Q: The target is an SprT-like domain-containing protein from Burkholderiaceae.

Target sequence: MKYAPDILLRRRCDLGLCIDERDYLREMRRLKIKSPNAFVTAGKSATMHWFDHKRGGDDLAIVCIDMMRLRKCPGTAIAALLVHEAVHVFQSIRESMGEEHPSSEFEAYSIQRISQDLMFMYQQSMKKVKRRSS

Starting nanobody, numbered sequentially along its chain: QVQLVESGGALVQPGGSLRLSCAASGFTFRIVGTRWYRQAPGKEREWVAGINGKDGSTSYEDSVEGRFTISRDDARNTVYLQMNSLKPEDTAVYYCAADRQVSPSTIKHYWGQGTQVTVSS

Computed backbone of the complex, before any changes:
Amino acid sequence: MKYAPDILLRRRCDLGLCIDERDYLREMRRLKIKSPNAFVTAGKSATMHWFDHKRGGDDLAIVCIDMMRLRKCPGTAIAALLVHEAVHVFQSIRESMGEEHPSSEFEAYSIQRISQDLMFMYQQSMKKVKRRSS
Amino acid sequence: QVQLVESGGALVQPGGSLRLSCAASGFTFRIVGTRWYRQAPGKEREWVAGINGKDGSTSYEDSVEGRFTISRDDARNTVYLQMNSLKPEDTAVYYCAADRQVSPSTIKHYWGQGTQVTVSS
Repeated sequence: MKYAPDILLRRRCDLGLCIDERDYLREMRRLKIKSPNAFVTAGKSATMHWFDHKRGGDDLAIVCIDMMRLRKCPGTAIAALLVHEAVHVFQSIRESMGEEHPSSEFEAYSIQRISQDLMFMYQQSMKKVKRRSS
Repeated sequence: QVQLVESGGALVQPGGSLRLSCAASGFTFRIVGTRWYRQAPGKEREWVAGINGKDGSTSYEDSVEGRFTISRDDARNTVYLQMNSLKPEDTAVYYCAADRQVSPSTIKHYWGQGTQVTVSS
């Protein structure tokens, strides 16, 4: 049995996750952004940064997580936060496509895939933190 | 649809002046941080000046401080870069960029397509 992939429903951005402000500031320097916005908006646990302008390239979404605010949260609360941020990423993709009313399945699958990507990147980031703190 | 459009780039002699404009559609500059960048041929894009969206404070790259002035006209929804005492090394494509907070936890960063400034020796 063959399934057609969602080729016509591709995301139109590169997606990144950042749990360390130093890595965020390094990325801002790589992007040549002087005096960047805060890693996470004051009073929040996360901020999604959308960059709609890359010369000749796709848009960029960077989800930033304040791990100091979350250090005592259970993994399910962190997963829920990542789903929340995935909705913001999808909202920005929808806006970039000019799609006011996406189909229910396009919305559902898009959020699922973005959430899965964020969770995978979170797991990889946590493996690096554990190795450094041993 | 959100767009930033730069204008005012021209050919000018050394020592001359030029004012660049950045007009926004789809949002208002009043509470939005705005920056000017430039990219010379064969060089990487570099930051030139910025204006804070909330308090209007300004900052400048060292080589342009005292010569360039960033400003915002809320009535015209336009950000300007006044460039005085222009030098050949100021030759570049100039880009404006804006940071729009679209929700408490979402910031969108927009760029224009650029305007060419040429300072002939």

A: Every structure and binding outcome here comes from computational prediction rather than measurement.

Q: In the first trial, is binding lost on changing the binder's arginine 100 to lysine?

A: Yes, predicted binding declines. Arg100, in the CDR3 loop, forms a salt bridge with Glu95 on a target helix. Lysine keeps the charge, but this variant cannot be placed reliably on the target, so its contacts are unknown. The starting design remains the baseline for comparison.

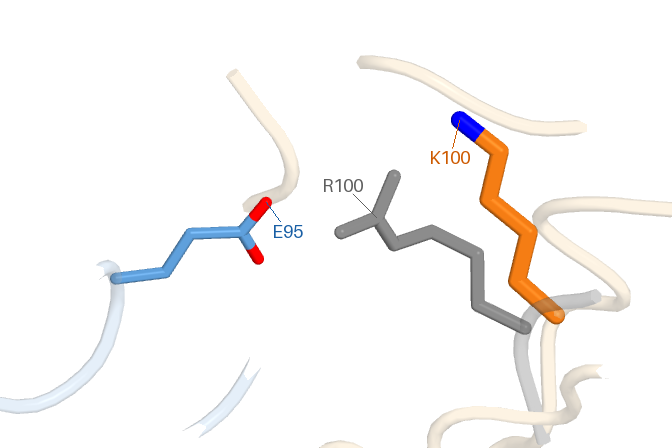
Arginine 100 to lysine near target Glu95, with the old side chain gray, the new one orange and target residues blue. Here and below, any dashes link polar atoms that lie close in one sampled model; the text counts only contacts that most of the models share.

Q: In which direction does histidine 109 to phenylalanine shift affinity?

A: Upward; predicted affinity rises sharply. His109 in CDR3 rests against target Asn37, His49, Trp50 and Phe51, and hydrogen-bonds to His49. Phe109 gives up that bond and packs against target Ile33 and Phe51, keeping the backbone hydrogen bonds to Trp50 and Asp52. Binder Asp99 also gains a hydrogen bond to target Asn37. A nonpolar ring probably suits this hydrophobic patch better than a polar one. This becomes the baseline.

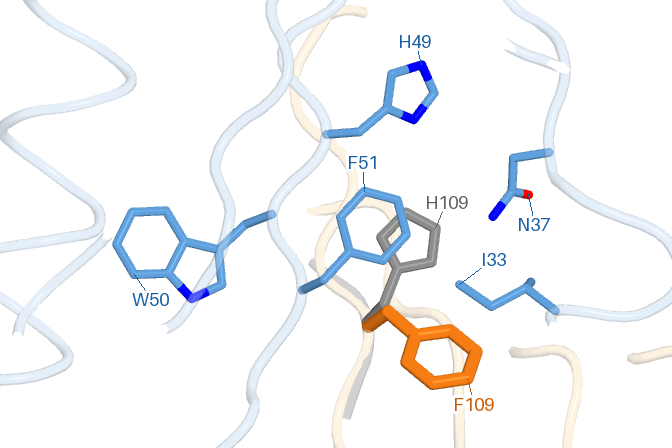
Histidine 109 to phenylalanine among target Ile33, Asn37, His49, Trp50 and Phe51.

Q: On this new baseline, is arginine 100 to lysine harmful or helpful?

A: Harmful, according to the prediction. The salt bridge to target Glu95 disappears, and Lys100 finds no lasting partner. Positive charge alone seems insufficient; arginine's longer reach and broad guanidinium group may be what matters. Arg100 stays.

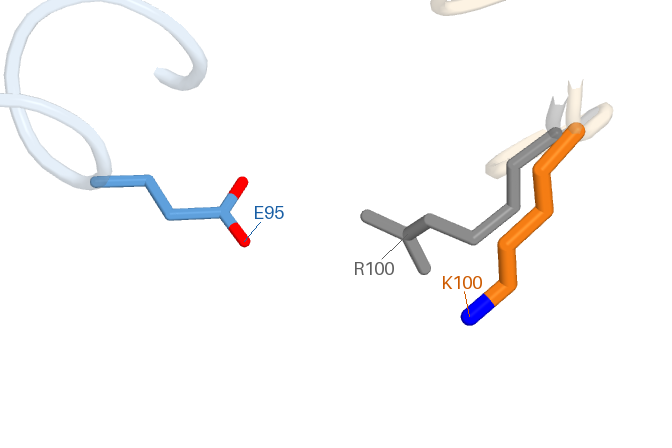
Arginine 100 to lysine beside target Glu95.

Q: Does combining glycine 33 to asparagine, threonine 106 to valine and lysine 108 to arginine enhance binding?

A: Yes, it enhances predicted binding, and all three enter the baseline. Position 33, in CDR1, has no stable target contact either way. In CDR3, Thr106 only grazes target Met48, His88 and Ser92, whereas Val106 packs against His88.

Binder Lys108 lies against target Trp50 and Ser92 and pairs with Glu95. Arg108 keeps the Trp50 contact and Glu95 salt bridge, adding a bridge to target Asp52 and hydrogen bonds to Ser96 and the Ser92 backbone. Binder Tyr110 also gains a hydrogen bond to target Glu95. That network could explain the gain, but this trial cannot separate the substitutions.

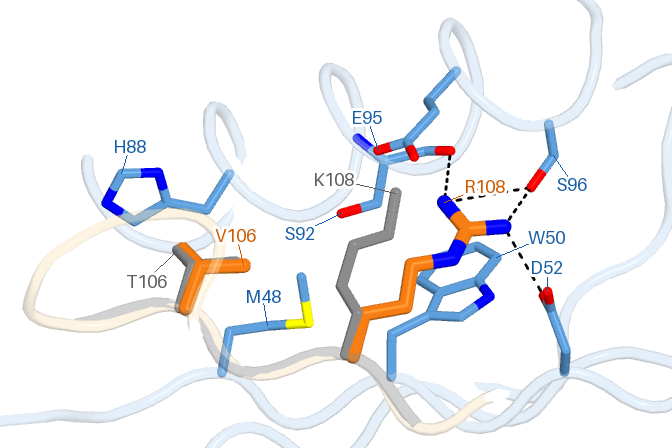
Lysine 108 to arginine and threonine 106 to valine, with target Trp50, Asp52, His88, Ser92, Glu95 and Ser96.

Q: Choose one label for phenylalanine 109 to isoleucine: beneficial, detrimental, or neutral.

A: Detrimental, and the predicted loss is large. Ile109 retains the backbone bonds and touches target Phe51, but no longer reaches Ile33. Binder Tyr110 also loses its packing against target Asp52. The patch appears to need the size and flat shape of a ring as well as hydrophobicity. Phe109 stays.

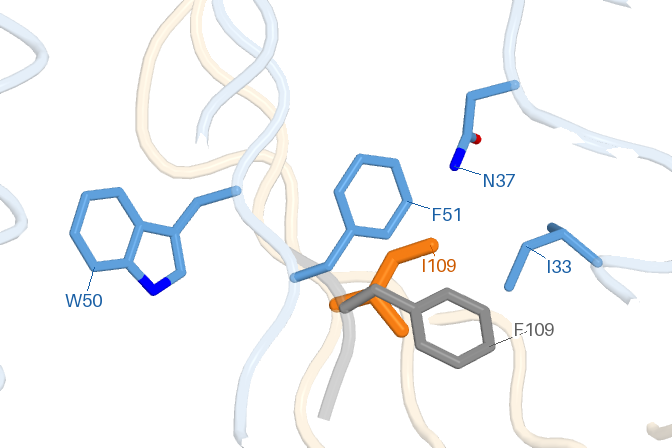
Phenylalanine 109 to isoleucine, with target Ile33, Asn37, Trp50 and Phe51.

Q: Is binding lost with isoleucine 107 to aspartate?

A: Yes, computed binding declines steeply. Ile107 in CDR3 sits against target Asn37 and Thr47 while its backbone pairs with Met48 and Trp50. Asp107 preserves that pairing and adds hydrogen bonds to target Asn37 and His49, but binder Arg108 and Tyr110 lose theirs to the target's Ser92 backbone and Glu95, respectively. Stripping water from a charged group here probably costs more than the new bonds repay. Ile107 stays.

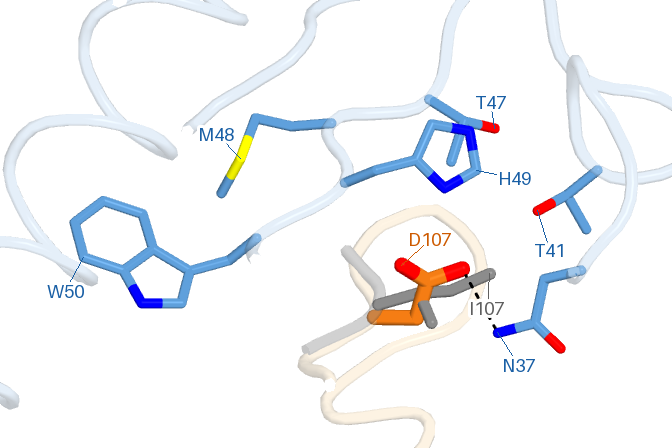
Isoleucine 107 to aspartate, with target Asn37, Thr47, Met48, His49 and Trp50.

Q: Predict which way valine 106 to isoleucine moves affinity.

A: Downward; affinity is expected to drop, so Val106 stays. Either side chain rests on target His88, while elsewhere binder Arg45 comes near the similarly charged target Arg55. The extra methyl group may fit poorly, but the local contacts offer no clear explanation.

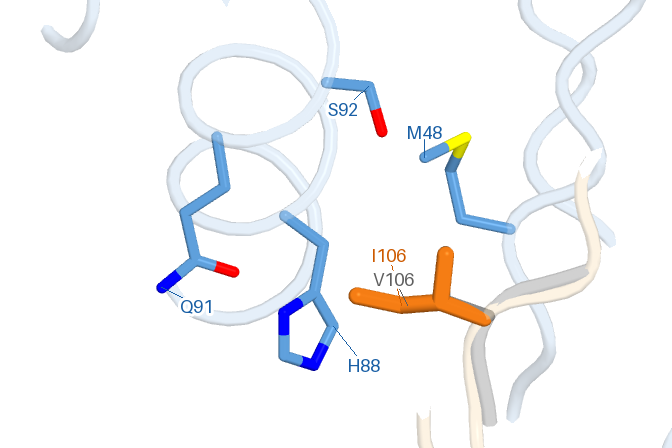
Valine 106 to isoleucine, with target Met48, His88, Gln91 and Ser92.

Q: Is arginine 35 to tryptophan harmful or helpful?

A: Harmful, as modelled. Arg35 in CDR1 hydrogen-bonds to the backbone of target loop residues Lys34 and Ser35, whereas Trp35 merely brushes that serine. A rigid indole presumably cannot replace a flexible donor reaching toward backbone carbonyls. The baseline holds.

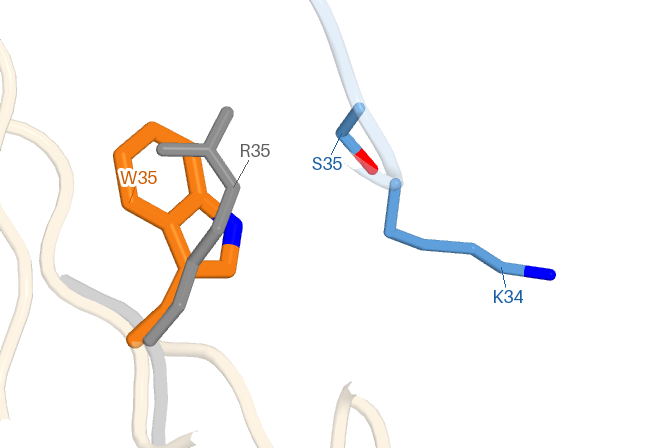
Arginine 35 to tryptophan beside target Lys34 and Ser35.

Q: Does the arginine 108 to leucine variant enhance binding?

A: No, it reduces predicted binding. Leu108 still lies against target Trp50, but cannot make the salt bridges to Asp52 and Glu95 or the hydrogen bonds to Ser92 and Ser96. Binder Tyr110 loses its bond to target Glu95, and binder Arg45 approaches target Arg55. This acidic site seems to reward a charged tip, and Arg108 stays.

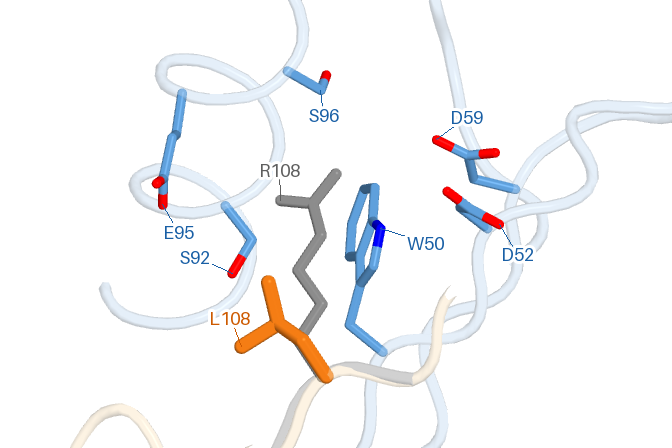
Arginine 108 to leucine, with target Trp50, Asp52, Ser92, Glu95 and Ser96.

Q: Which label fits isoleucine 107 to methionine: beneficial, detrimental, or neutral?

A: Neutral; predicted binding is about the same. Met107 keeps the backbone pairing and the contact with target Asn37, though the Thr47 contact goes and binder Arg45 nears target Arg55. Set beside the aspartate result, this suggests some tolerance of shape if the side chain is nonpolar. The baseline keeps Ile107.

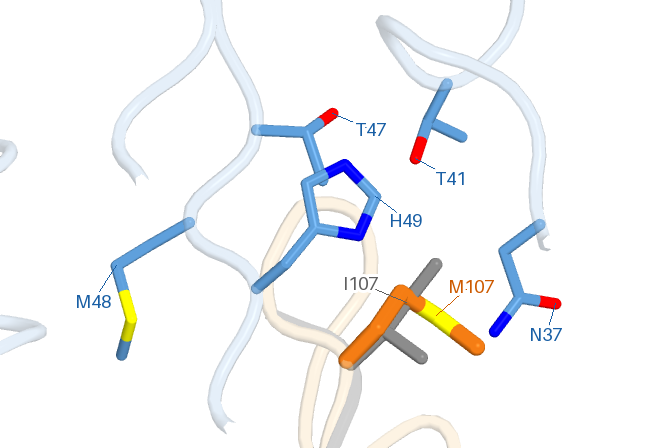
Isoleucine 107 to methionine, with target Asn37, Thr41, Thr47, Met48 and His49.

Q: Is binding lost with aspartate 99 to arginine?

A: Yes, modelled binding declines. Asp99 in CDR3 touches and hydrogen-bonds to target Asn37. Arg99 instead packs against target Trp50 and forms a salt bridge with Asp52, and the binder docks differently. Those are partners of binder Arg108 in the baseline, so the new bridge may come at the expense of a better arrangement. Asp99 stays.

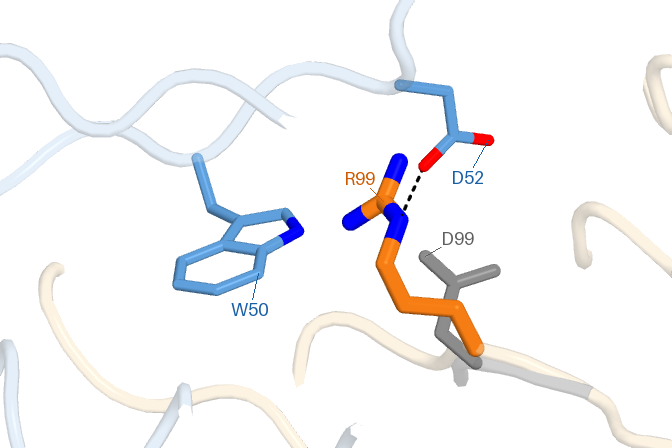
Aspartate 99 to arginine near target Trp50 and Asp52, with the old binder overlaid on the new pose.

Q: Predict the direction of affinity with aspartate 99 to glycine, valine 106 to tyrosine and arginine 108 to tyrosine together.

A: Downward; predicted affinity falls a long way. The baseline residues engage target Asn37, His88 and the acidic Asp52 and Glu95, respectively, but the variant has no dependable bound arrangement to compare. Lost polar bonds and added bulk are plausible causes, though no single substitution can be blamed. None is kept.

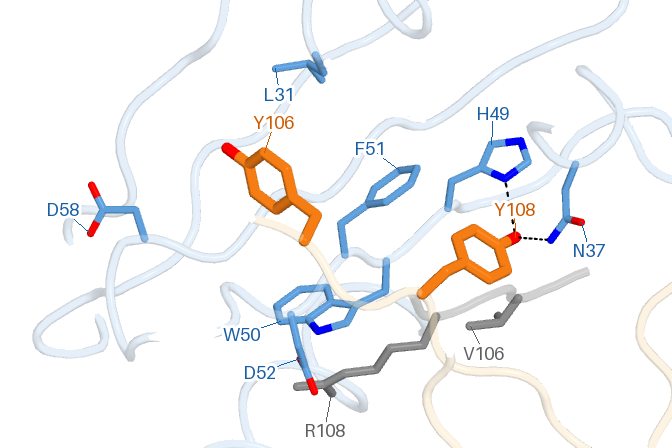
Arginine 108 to tyrosine and valine 106 to tyrosine, with target residues including Asn37, His49, Trp50, Phe51 and Asp52.

Q: Is phenylalanine 29 to glycine harmful or helpful?

A: Helpful, the prediction indicates. This CDR1 position makes no persistent contact with the target before or after, so contacts do not explain the gain. Glycine might let the loop settle differently, but that is conjecture. Gly29 joins the baseline.

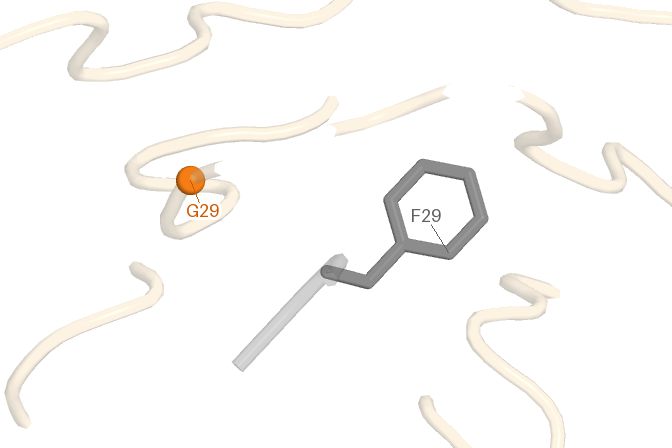
Phenylalanine 29 to glycine, with the old binder overlaid on the new pose and no target residue near enough to draw.

Q: Does a variant with arginine 100 to asparagine, serine 105 to arginine and isoleucine 107 to histidine enhance binding?

A: No, it reduces computed binding. In CDR3, Arg105 keeps serine's backbone bond to target Met48 and adds packing against Lys44, hydrogen bonds to His84 and the Ala46 backbone, and a salt bridge to Glu85. Binder His107 keeps isoleucine's contacts, but Asn100 loses the bridge to target Glu95. That loss, or a more polar residue at 107, may outweigh the additions, though the effects are entangled. The baseline holds.

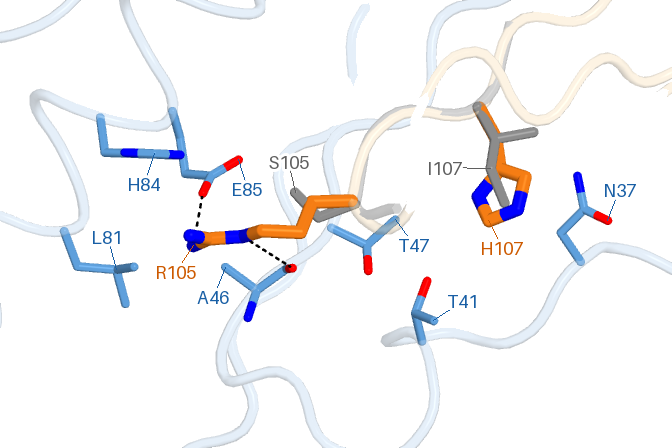
Serine 105 to arginine and isoleucine 107 to histidine, with target residues including Asn37, Ala46, His84 and Glu85.

Q: Label the combination of aspartate 99 to lysine, arginine 100 to valine and valine 106 to isoleucine: beneficial, detrimental, or neutral.

A: Detrimental, by a wide predicted margin. The baseline residues meet target Asn37, Glu95 and His88, while the variant's placement is too uncertain to read. Valine cannot form a salt bridge, and Ile106 has already fared worse alone, so several costs may add up. None is carried forward.

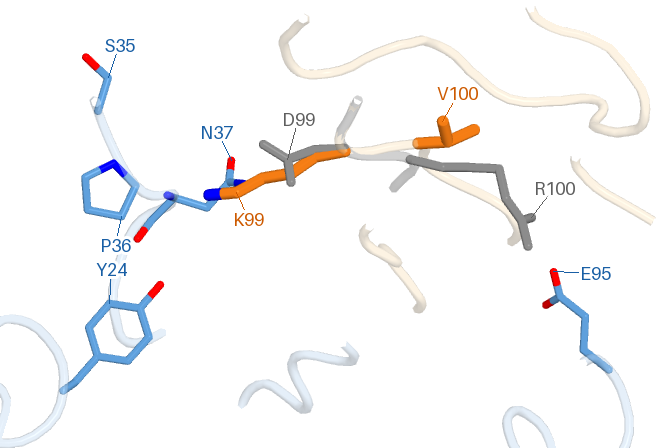
Aspartate 99 to lysine and arginine 100 to valine, overlaid on the earlier design's pose, with target Tyr24, Ser35, Pro36, Asn37 and Glu95.

Q: Is binding lost with arginine 100 to glutamate?

A: Yes, binding is predicted to weaken. Glu100 has no stable partner, and binder Arg108 loses its bridge to target Asp52. Gains elsewhere, including a hydrogen bond from binder Asn33 to target Asn37, apparently do not compensate. As with lysine, losing the bridge to target Glu95 is a likely cause, here perhaps compounded by repulsion. Arg100 stays.

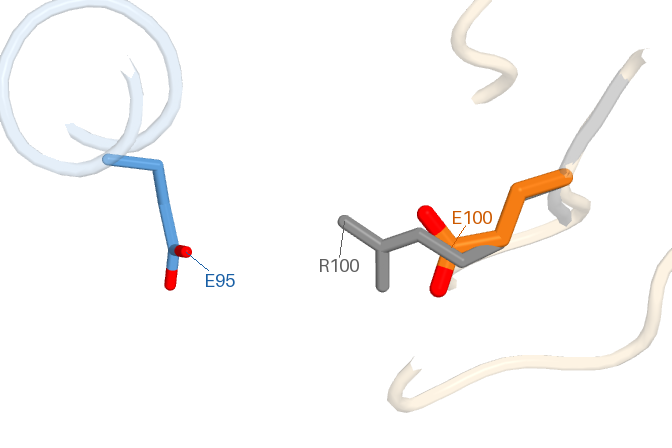
Arginine 100 to glutamate beside target Glu95.

Q: Which way does affinity shift with serine 103 to leucine, arginine 108 to lysine and phenylalanine 109 to tryptophan?

A: Downward; modelled affinity drops. Position 103 in CDR3 only skims target His88 either way, and Trp109 keeps phenylalanine's contacts. Lys108 still engages target Trp50, Ser92 and Glu95 but loses Asp52 and Ser96, and binder Tyr110 loses its bond to target Glu95. The thinner polar network is a reasonable suspect, although the lysine is not tested alone. The baseline is unchanged.

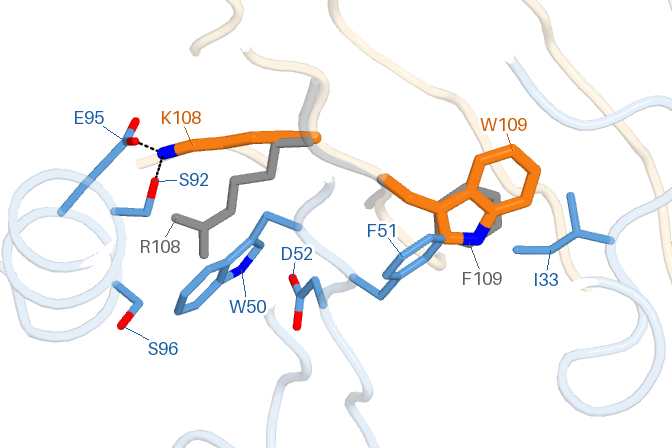
Arginine 108 to lysine and phenylalanine 109 to tryptophan, with target residues including Ile33, Phe51, Asp52, Glu95 and Ser96.

Q: Taken together, are serine 57 to aspartate, aspartate 99 to arginine and valine 106 to isoleucine harmful or helpful?

A: Very harmful, as predicted. Ser57 in CDR2 has no lasting contact, whereas Asp57 forms a salt bridge with target Lys54. Binder Arg99 again trades target Asn37 for Trp50 and Asp52, Ile106 remains on target His88, and the binder sits differently. Arg99 and Ile106 each fare worse alone on an earlier baseline, so both may contribute despite the new bridges. None is kept.

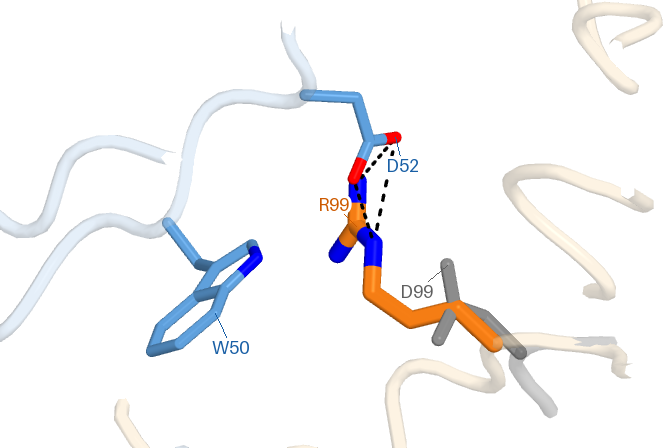
Aspartate 99 to arginine beside target Trp50 and Asp52, with the old binder superimposed on the new pose.

Q: Which design is best overall?

A: The one carrying phenylalanine 29 to glycine, glycine 33 to asparagine, threonine 106 to valine, lysine 108 to arginine and histidine 109 to phenylalanine. It is predicted to bind far better than the start, with a confidently modelled interface.

Its sequence: QVQLVESGGALVQPGGSLRLSCAASGFTGRIVNTRWYRQAPGKEREWVAGINGKDGSTSYEDSVEGRFTISRDDARNTVYLQMNSLKPEDTAVYYCAADRQVSPSVIRFYWGQGTQVTVSS

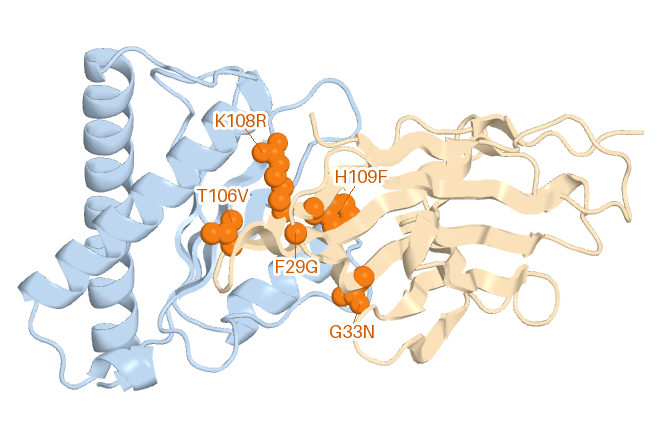
The whole final complex, with the target pale blue, the binder pale orange and side chains that differ from the start as orange spheres.

Q: What does this target want from a binder?

A: The predictions favor a CDR3 whose backbone, at positions 105, 107 and 109, pairs with target Met48, Trp50 and Asp52. Along that stretch, they favor valine at 106 against target His88, nonpolar isoleucine or methionine at 107, arginine at 108 bridging target Asp52 and Glu95, and phenylalanine at 109 against target Ile33 and Phe51. Around it, they prefer binder Asp99 for target Asn37, Arg100 for target Glu95, and Arg35 for the backbone of target Lys34 and Ser35.

They argue against a negative charge at 107, isoleucine at 106 or 109, arginine at 99, and giving up the arginines at 35, 100 and 108. They also caution against buying new salt bridges at the price of existing contacts or the docking arrangement.